# Helix-Borne Recognition of an Hsp90 ATPase Activator Homologue 1/2-like Domain

The surface considered here is a mixed one. Helices supply most of it, with acidic, basic and aromatic side chains close together, while a short strand segment and several glycine-rich loops complete its edge. It belongs to the activator of Hsp90 ATPase homologue 1/2-like C-terminal domain-containing protein from the Microgenomates group. The binder is a 65-residue helical minibinder. Every structure and every outcome below is computed, not measured, and whether any of these designs binds in reality is unknown.

Target sequence: MRQTYLINSPISKVWKALVDPKQIDAWGGGPSKMSDEVGFKFTLWGSQIFGKNLLVSKHKKLVQEWWSGKDRWDEPSTTTFSLSEENGKTKLELVHENVPEKNAKDINSGWKDFYLGPLKQLLEQK

Starting binder sequence: QELSESPRYRAILRVFKSAARRHGLDVGEVEREARRLWKESEGDPAEFFYLMRAFMRRYRRRLRQ

On the target, the acids D25, D106 and D113 lie in helices, as do the basic residues K70 and K112 and the aromatic residues W27 and F114. W45, G28, G30 and P31 belong to loops, and Q48 to a strand. The binder meets this surface with its helices 1 and 3. From helix 1, R8 forms a salt bridge with D25, R14 hydrogen-bonds through its side chain to the backbone of A26, and V15 and F16 rest against F114. Further along, R22 and H23 engage D113. From helix 3, F49 contacts W45 and F114, the backbone of A46 hydrogen-bonds to Q48, and R53 forms a salt bridge with D106. Each candidate below is compared with the baseline, meaning the best design so far.

## 1. A19→M

The short version for A19→M: likely much worse binding. The baseline stays as it is. In the binder's helix 1, A19 sits against D113 of the target, a close approach that its small side chain permits. With M19 the model finds no reliable placement for the binder, so no new contact can be described. A plausible reason is size: methionine is much bulkier than alanine and may not fit so near D113.

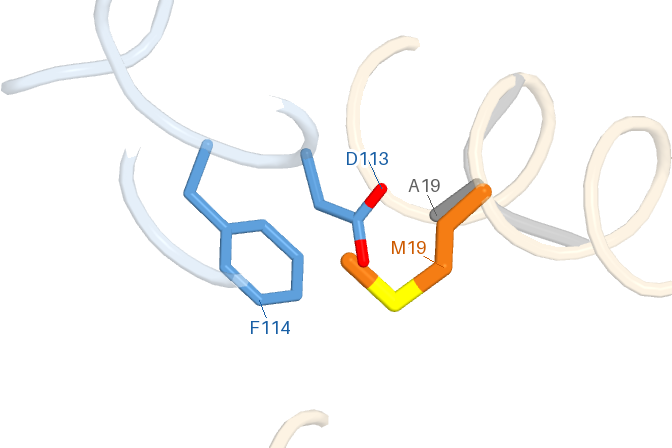
Close-up of A19→M laid onto the earlier design's pose, with the old side chain in gray, the new one in orange and target residues D113 and F114 in blue. Throughout, dashed lines are the polar contacts of just the one model drawn; the text goes by what most predictions agree on, which may be fewer bonds.

## 2. R57→K

When R57→K is modeled, the complex with the target is stabilized, a plain predicted gain. K57 enters the baseline. R57, in the binder's helix 3, lies close to the target's K70, and the two positive charges should repel each other. K57 keeps the charge but shows no steady contact with the target in this model. Relief of the repulsion near K70 may contribute, although the contacts offer no new attraction to account for the gain.

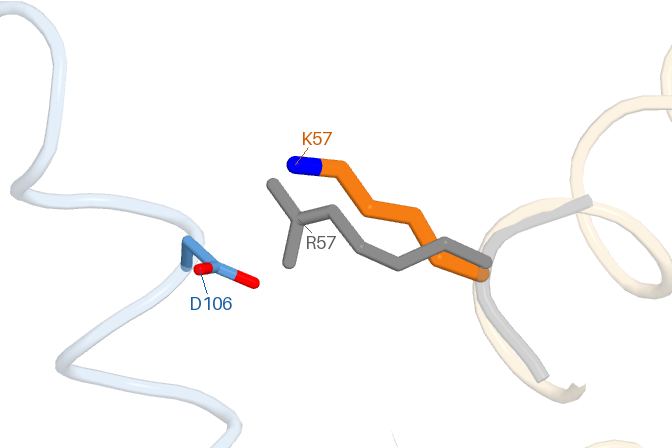
Close-up of R57→K, with target residue D106 drawn.

## 3. V15→L

With V15→L, the binder appears to bind the target much less tightly, according to the prediction. The swap is not kept. V15 faces the target from the middle of helix 1, where it makes nonpolar contact with F114 and P118. Leucine is just as greasy, yet the model cannot place the L15 candidate with confidence. Since polarity hardly changes, the slightly larger side chain is the likelier problem, which would imply little spare room beside F114 and P118.

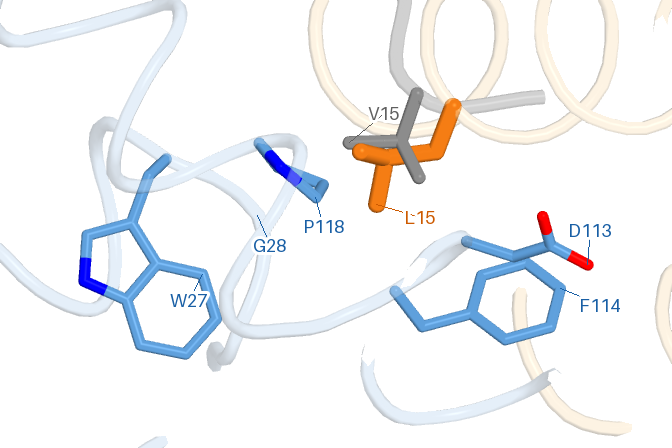
Close-up of V15→L, with target residues W27, G28, D113, F114 and P118 drawn.

## 4. A11→R

Computed A11→R against the baseline: the outcome is strongly negative for binding. A11 remains in place. This alanine of helix 1 only lightly touches D25, A26 and G28 of the target. An arginine might be expected to welcome the nearby acid D25, but the prediction for R11 yields no dependable arrangement in which such a pairing could be seen. The likely difficulty is bulk, because a long side chain replaces a very small one next to the target surface.

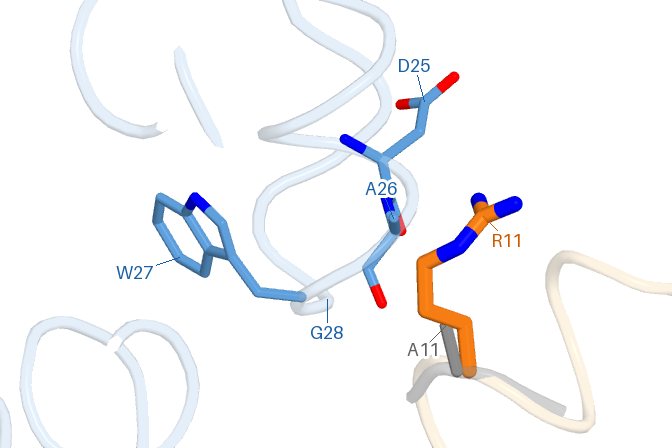
Close-up of A11→R laid onto the earlier design's pose, with target residues D25, A26, W27 and G28 drawn.

## 5. S18→R with Y50→Q

The short version for S18→R and Y50→Q: likely better binding, by a plain margin. Both swaps join the baseline. In helix 1, S18 hydrogen-bonds to the target's Q121; R18 instead hydrogen-bonds through its side chain to the backbone of K112 and rests against G117. In helix 3, Y50 and its replacement Q50 both lie against the target's Q48. The longer reach of R18 offers a reasonable explanation, but the two swaps arrive together and their shares cannot be separated.

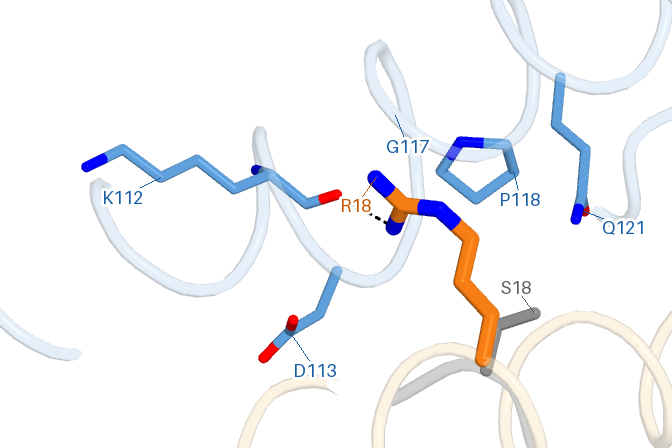
Close-up of S18→R, with target residues K112, D113, G117, P118 and Q121 drawn.

## 6. F16→E with A19→V

When F16→E and A19→V are modeled together, the complex with the target is strongly destabilized. Neither is carried forward. In the baseline, F16 stacks its bulk against the target's F114, and A19 sits close to D113. The paired candidate has no trustworthy pose, so the fate of these contacts is unknown. Replacing an aromatic side chain with a charged one beside F114 is a likely cause, while the added size of V19 may also matter; the pair does not tell them apart.

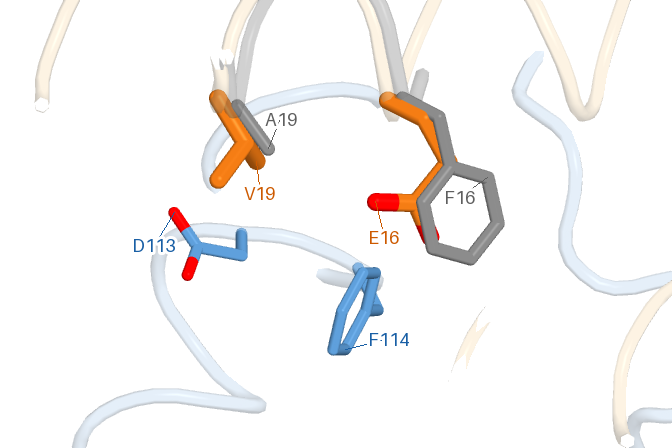
Close-up of F16→E and A19→V laid onto the earlier design's pose, with target residues D113 and F114 drawn.

## 7. V15→L, on the updated baseline

With V15→L, now set in the background of R18, Q50 and K57, the binder appears to bind the target much less tightly in the model. V15 is retained. Its contacts with F114 and P118 are the same as before, and L15 again leaves the binder without a settled position. The changes made elsewhere have not created tolerance for leucine, which fits the earlier inference that this spot has little room for a larger side chain.

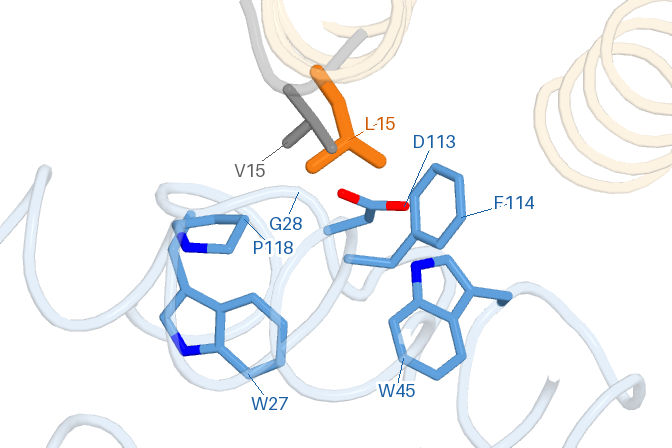
Close-up of V15→L in the updated background, with target residues W27, G28, W45, D113, F114 and P118 drawn.

## 8. R14→H with Q50→H

Computed R14→H and Q50→H against the baseline: the outcome is strongly negative for binding. Both original residues stay. R14, in helix 1, hydrogen-bonds through its side chain to the backbone of the target's A26, while Q50 in helix 3 lies against Q48. Neither contact can be traced in the candidate, whose placement is uncertain. Histidine is shorter than arginine and may not reach A26 in the same way, but Q50→H changes simultaneously and could share the blame.

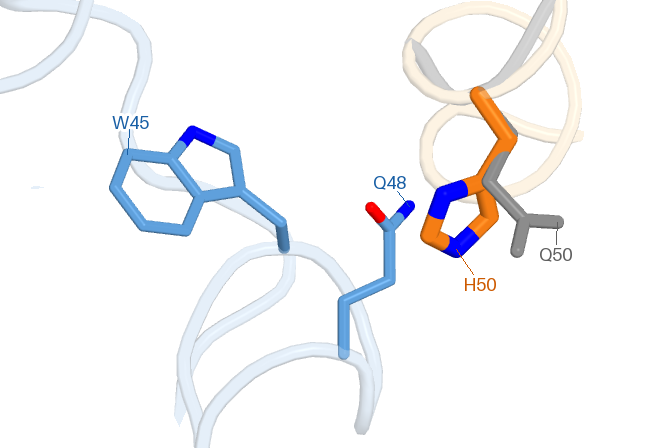
Close-up of Q50→H laid onto the earlier design's pose, with target residues W45 and Q48 drawn.

## 9. R22→N with R60→W

The short version for R22→N and R60→W: likely much worse binding. The baseline is unchanged. R22, in helix 1, holds a salt bridge with the target's D113; R60, in helix 3, comes only marginally near S109 and D113. The model commits to no pose for the pair. Asparagine carries no charge and so cannot replace the salt bridge, a probable part of the loss. The large tryptophan at position 60 is a second suspect that this candidate cannot clear.

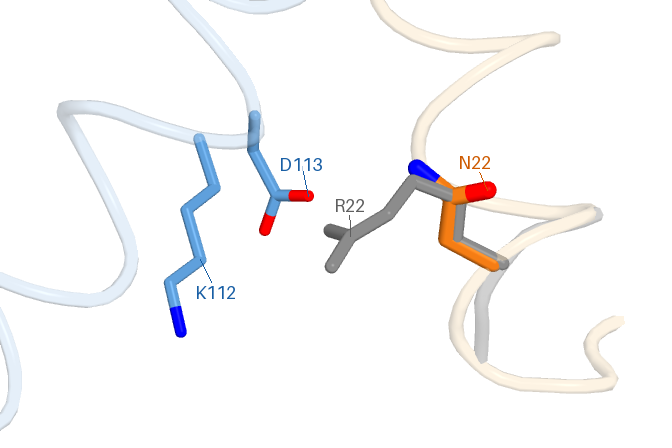
Close-up of R22→N laid onto the earlier design's pose, with target residues K112 and D113 drawn.

## 10. I12→A with R22→E

When I12→A and R22→E are modeled, the complex with the target is strongly destabilized. Neither swap is adopted. I12 makes slight contact with G28 and G30 of the target, and R22 pairs with D113. The candidate's interface is too uncertain to read. Charge offers the simplest inference: E22 would set a negative side chain near the negative D113, turning attraction into repulsion. The trimming of I12 is not tested separately, so its effect remains open.

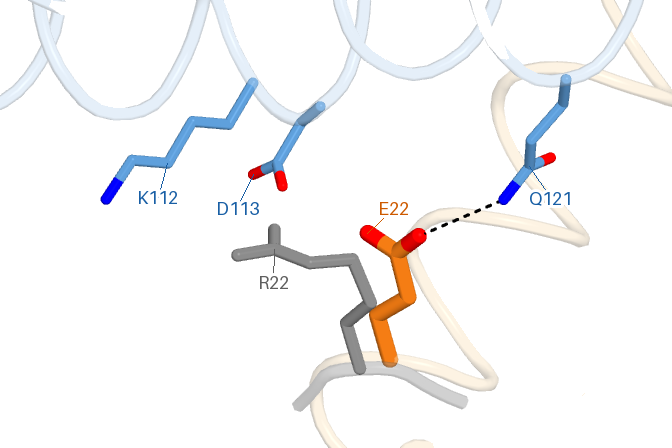
Close-up of R22→E, with target residues K112, D113 and Q121 drawn.

## 11. F16→A with R18→S

With F16→A and R18→S, the binder appears to bind the target much less tightly, as predicted. F16 and R18 are both kept. The baseline has F16 against F114, and R18 hydrogen-bonded to the backbone of K112 while touching G117. No firm pose emerges for the double change. Alanine is nonpolar but lacks the size and aromatic ring of phenylalanine, so lost contact with F114 is a likely factor. The simultaneous return to serine at position 18 prevents a clean assignment.

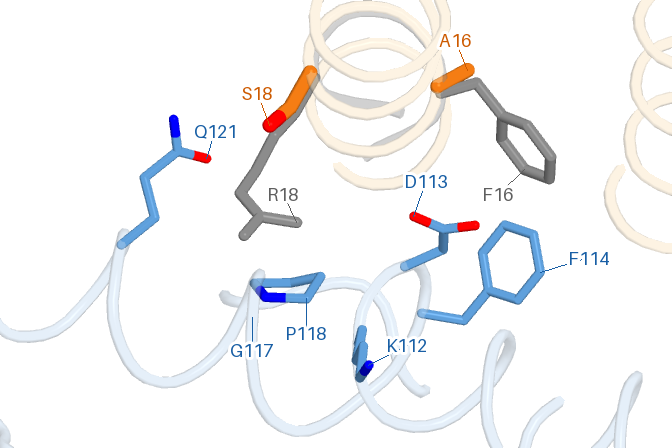
Close-up of F16→A and R18→S laid onto the earlier design's pose, with target residues K112, D113, F114, G117, P118 and Q121 drawn.

## 12. A11→R, on the updated baseline

Computed A11→R against the current baseline: the outcome is again strongly negative for binding. A11 stays. The alanine still brushes D25, A26 and G28, and R11 still gives no pose worth interpreting. The changes at positions 18, 50 and 57 therefore do not rescue this swap in the model. Excess size remains the likeliest explanation, since opposite charge near D25 has brought no visible benefit.

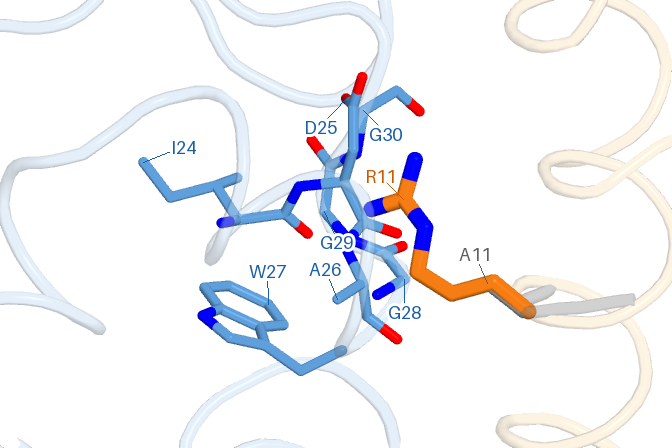
Close-up of A11→R in the updated background, laid onto the earlier design's pose, with target residues I24, D25, A26, W27, G28, G29 and G30 drawn.

## 13. A11→R with R18→S

The short version for A11→R and R18→S: likely much worse binding. The baseline holds. Here A11, near D25, A26 and G28, gains bulk, while R18 gives up the side chain that reaches the backbone of K112 and G117. The resulting pose is not reliable. A11→R alone already produces a large predicted loss in this same background, so it suffices as an explanation, and the candidate says little about serine at position 18.

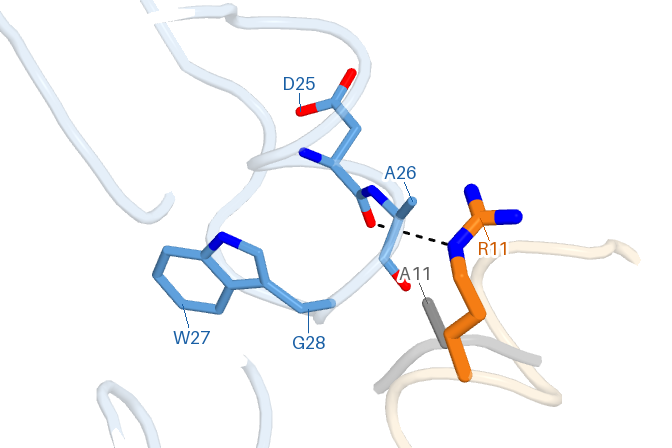
Close-up of A11→R from the candidate that also carries R18→S, with target residues D25, A26, W27 and G28 drawn.

## 14. A11→S with R53→Y

When A11→S and R53→Y are modeled together, the complex with the target is strongly destabilized. Neither enters the baseline. A11 has its light contacts with D25, A26 and G28; R53, in helix 3, rests against F114 despite lying near the like-charged K70. Removing that charge might look helpful, and tyrosine could in principle meet F114, yet the model places the candidate without confidence. The contacts do not show which swap is responsible.

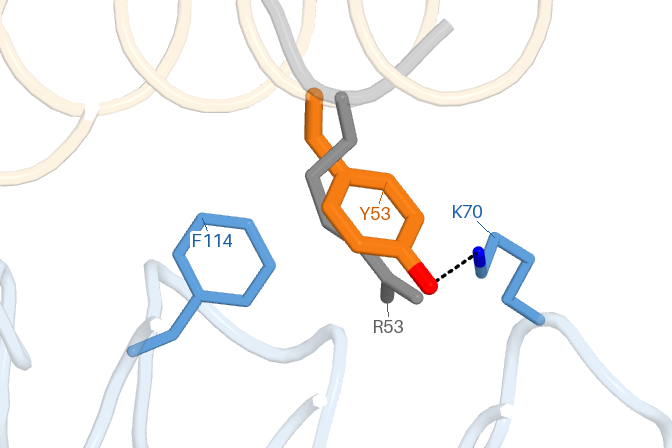
Close-up of R53→Y, with target residues K70 and F114 drawn.

## 15. R61→E

With R61→E, the binder appears to bind the target about as tightly in the prediction. The swap is not carried forward. R61, in helix 3, has no steady contact with the target, and neither does E61. One change appears elsewhere: the salt bridge between the binder's K57 and the target's D106, present in the baseline, is missing. As the outcome is flat despite that loss, this salt bridge probably contributes only modestly to predicted binding.

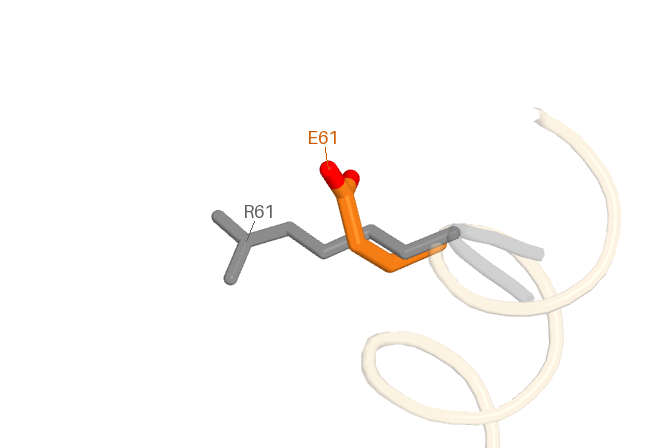
Close-up of R61→E, with no target residue close enough to be drawn.

## 16. A11→R with H23→K

Computed A11→R and H23→K against the baseline: the outcome is strongly negative for binding. Both swaps are dropped. A11 lies beside D25, A26 and G28, and H23, farther along helix 1, hydrogen-bonds to D113 and rests against it. The candidate has no well-defined pose. The bulk of R11 is enough to account for the loss, given its effect alone, so whether lysine could replace H23 beside the acidic D113 stays unanswered.

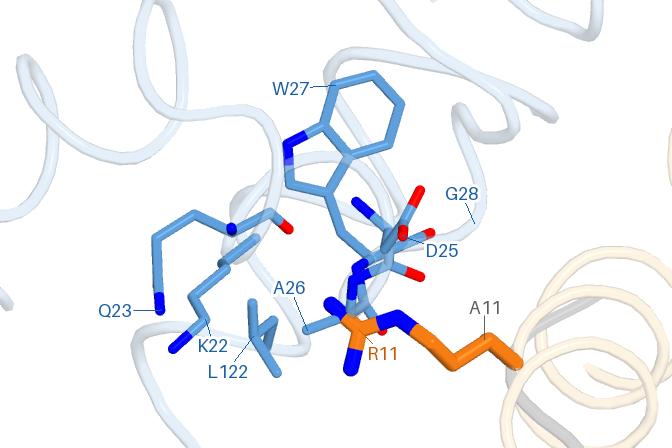
Close-up of A11→R from the candidate that also carries H23→K, laid onto the earlier design's pose, with target residues K22, Q23, D25, A26, W27, G28 and L122 drawn.

## The best design and what the target wants

The overall best is the baseline carrying R57→K, S18→R and Y50→Q. It is predicted to bind far better than the starting design, and its modeled interface is confident.

Final binder sequence: QELSESPRYRAILRVFKRAARRHGLDVGEVEREARRLWKESEGDPAEFFQLMRAFMKRYRRRLRQ

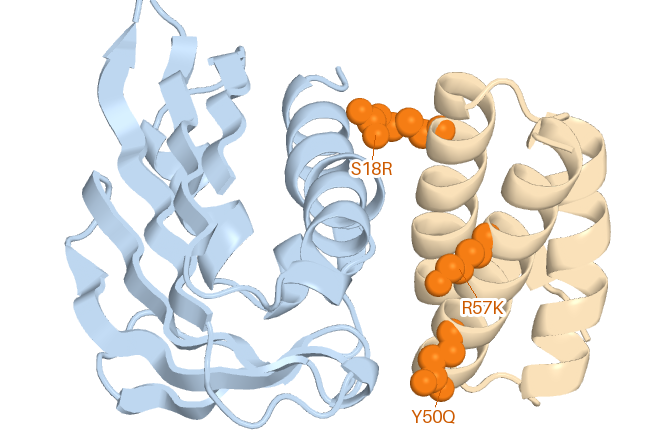
The whole final complex, with the target in pale blue, the binder in pale orange and the side chains that differ from the start as orange spheres.

The predictions favor a binder whose helix 1 is closely fitted to the target. Positions 11 and 19 should stay small: arginine at 11 fails even alone, as does methionine at 19. Serine at 11 and valine at 19 appear only in losing pairs, so they are doubtful, not excluded. Position 15 favors valine against F114 and P118, and leucine fails in both backgrounds. Position 16 seems to want an aromatic side chain against F114, though glutamate and alanine were each tried alongside another swap.

Charge matters around D113. Arginine at 22 supplies a salt bridge, and both a neutral and an acidic replacement occur in losing pairs; an acid there is best avoided. H23 also engages D113, but its own importance is not isolated. At position 18, a long basic side chain that reaches the backbone of K112 accompanies a predicted gain, shared with glutamine at 50. R8 and R14 complete the polar contacts, with D25 and the backbone of A26, and are sensible to retain, although R8 is untested and R14 was changed only in a pair.

On helix 3, F49 offers an aromatic face to W45 and F114, P45 meets P31, and the backbone of A46 holds Q48; none of these was varied. Lysine is favored over arginine at 57, while its salt bridge with D106 appears dispensable. R53 is best left alone until tyrosine is tested by itself. Position 61, away from the target, tolerates a reversal of charge but offers no predicted gain.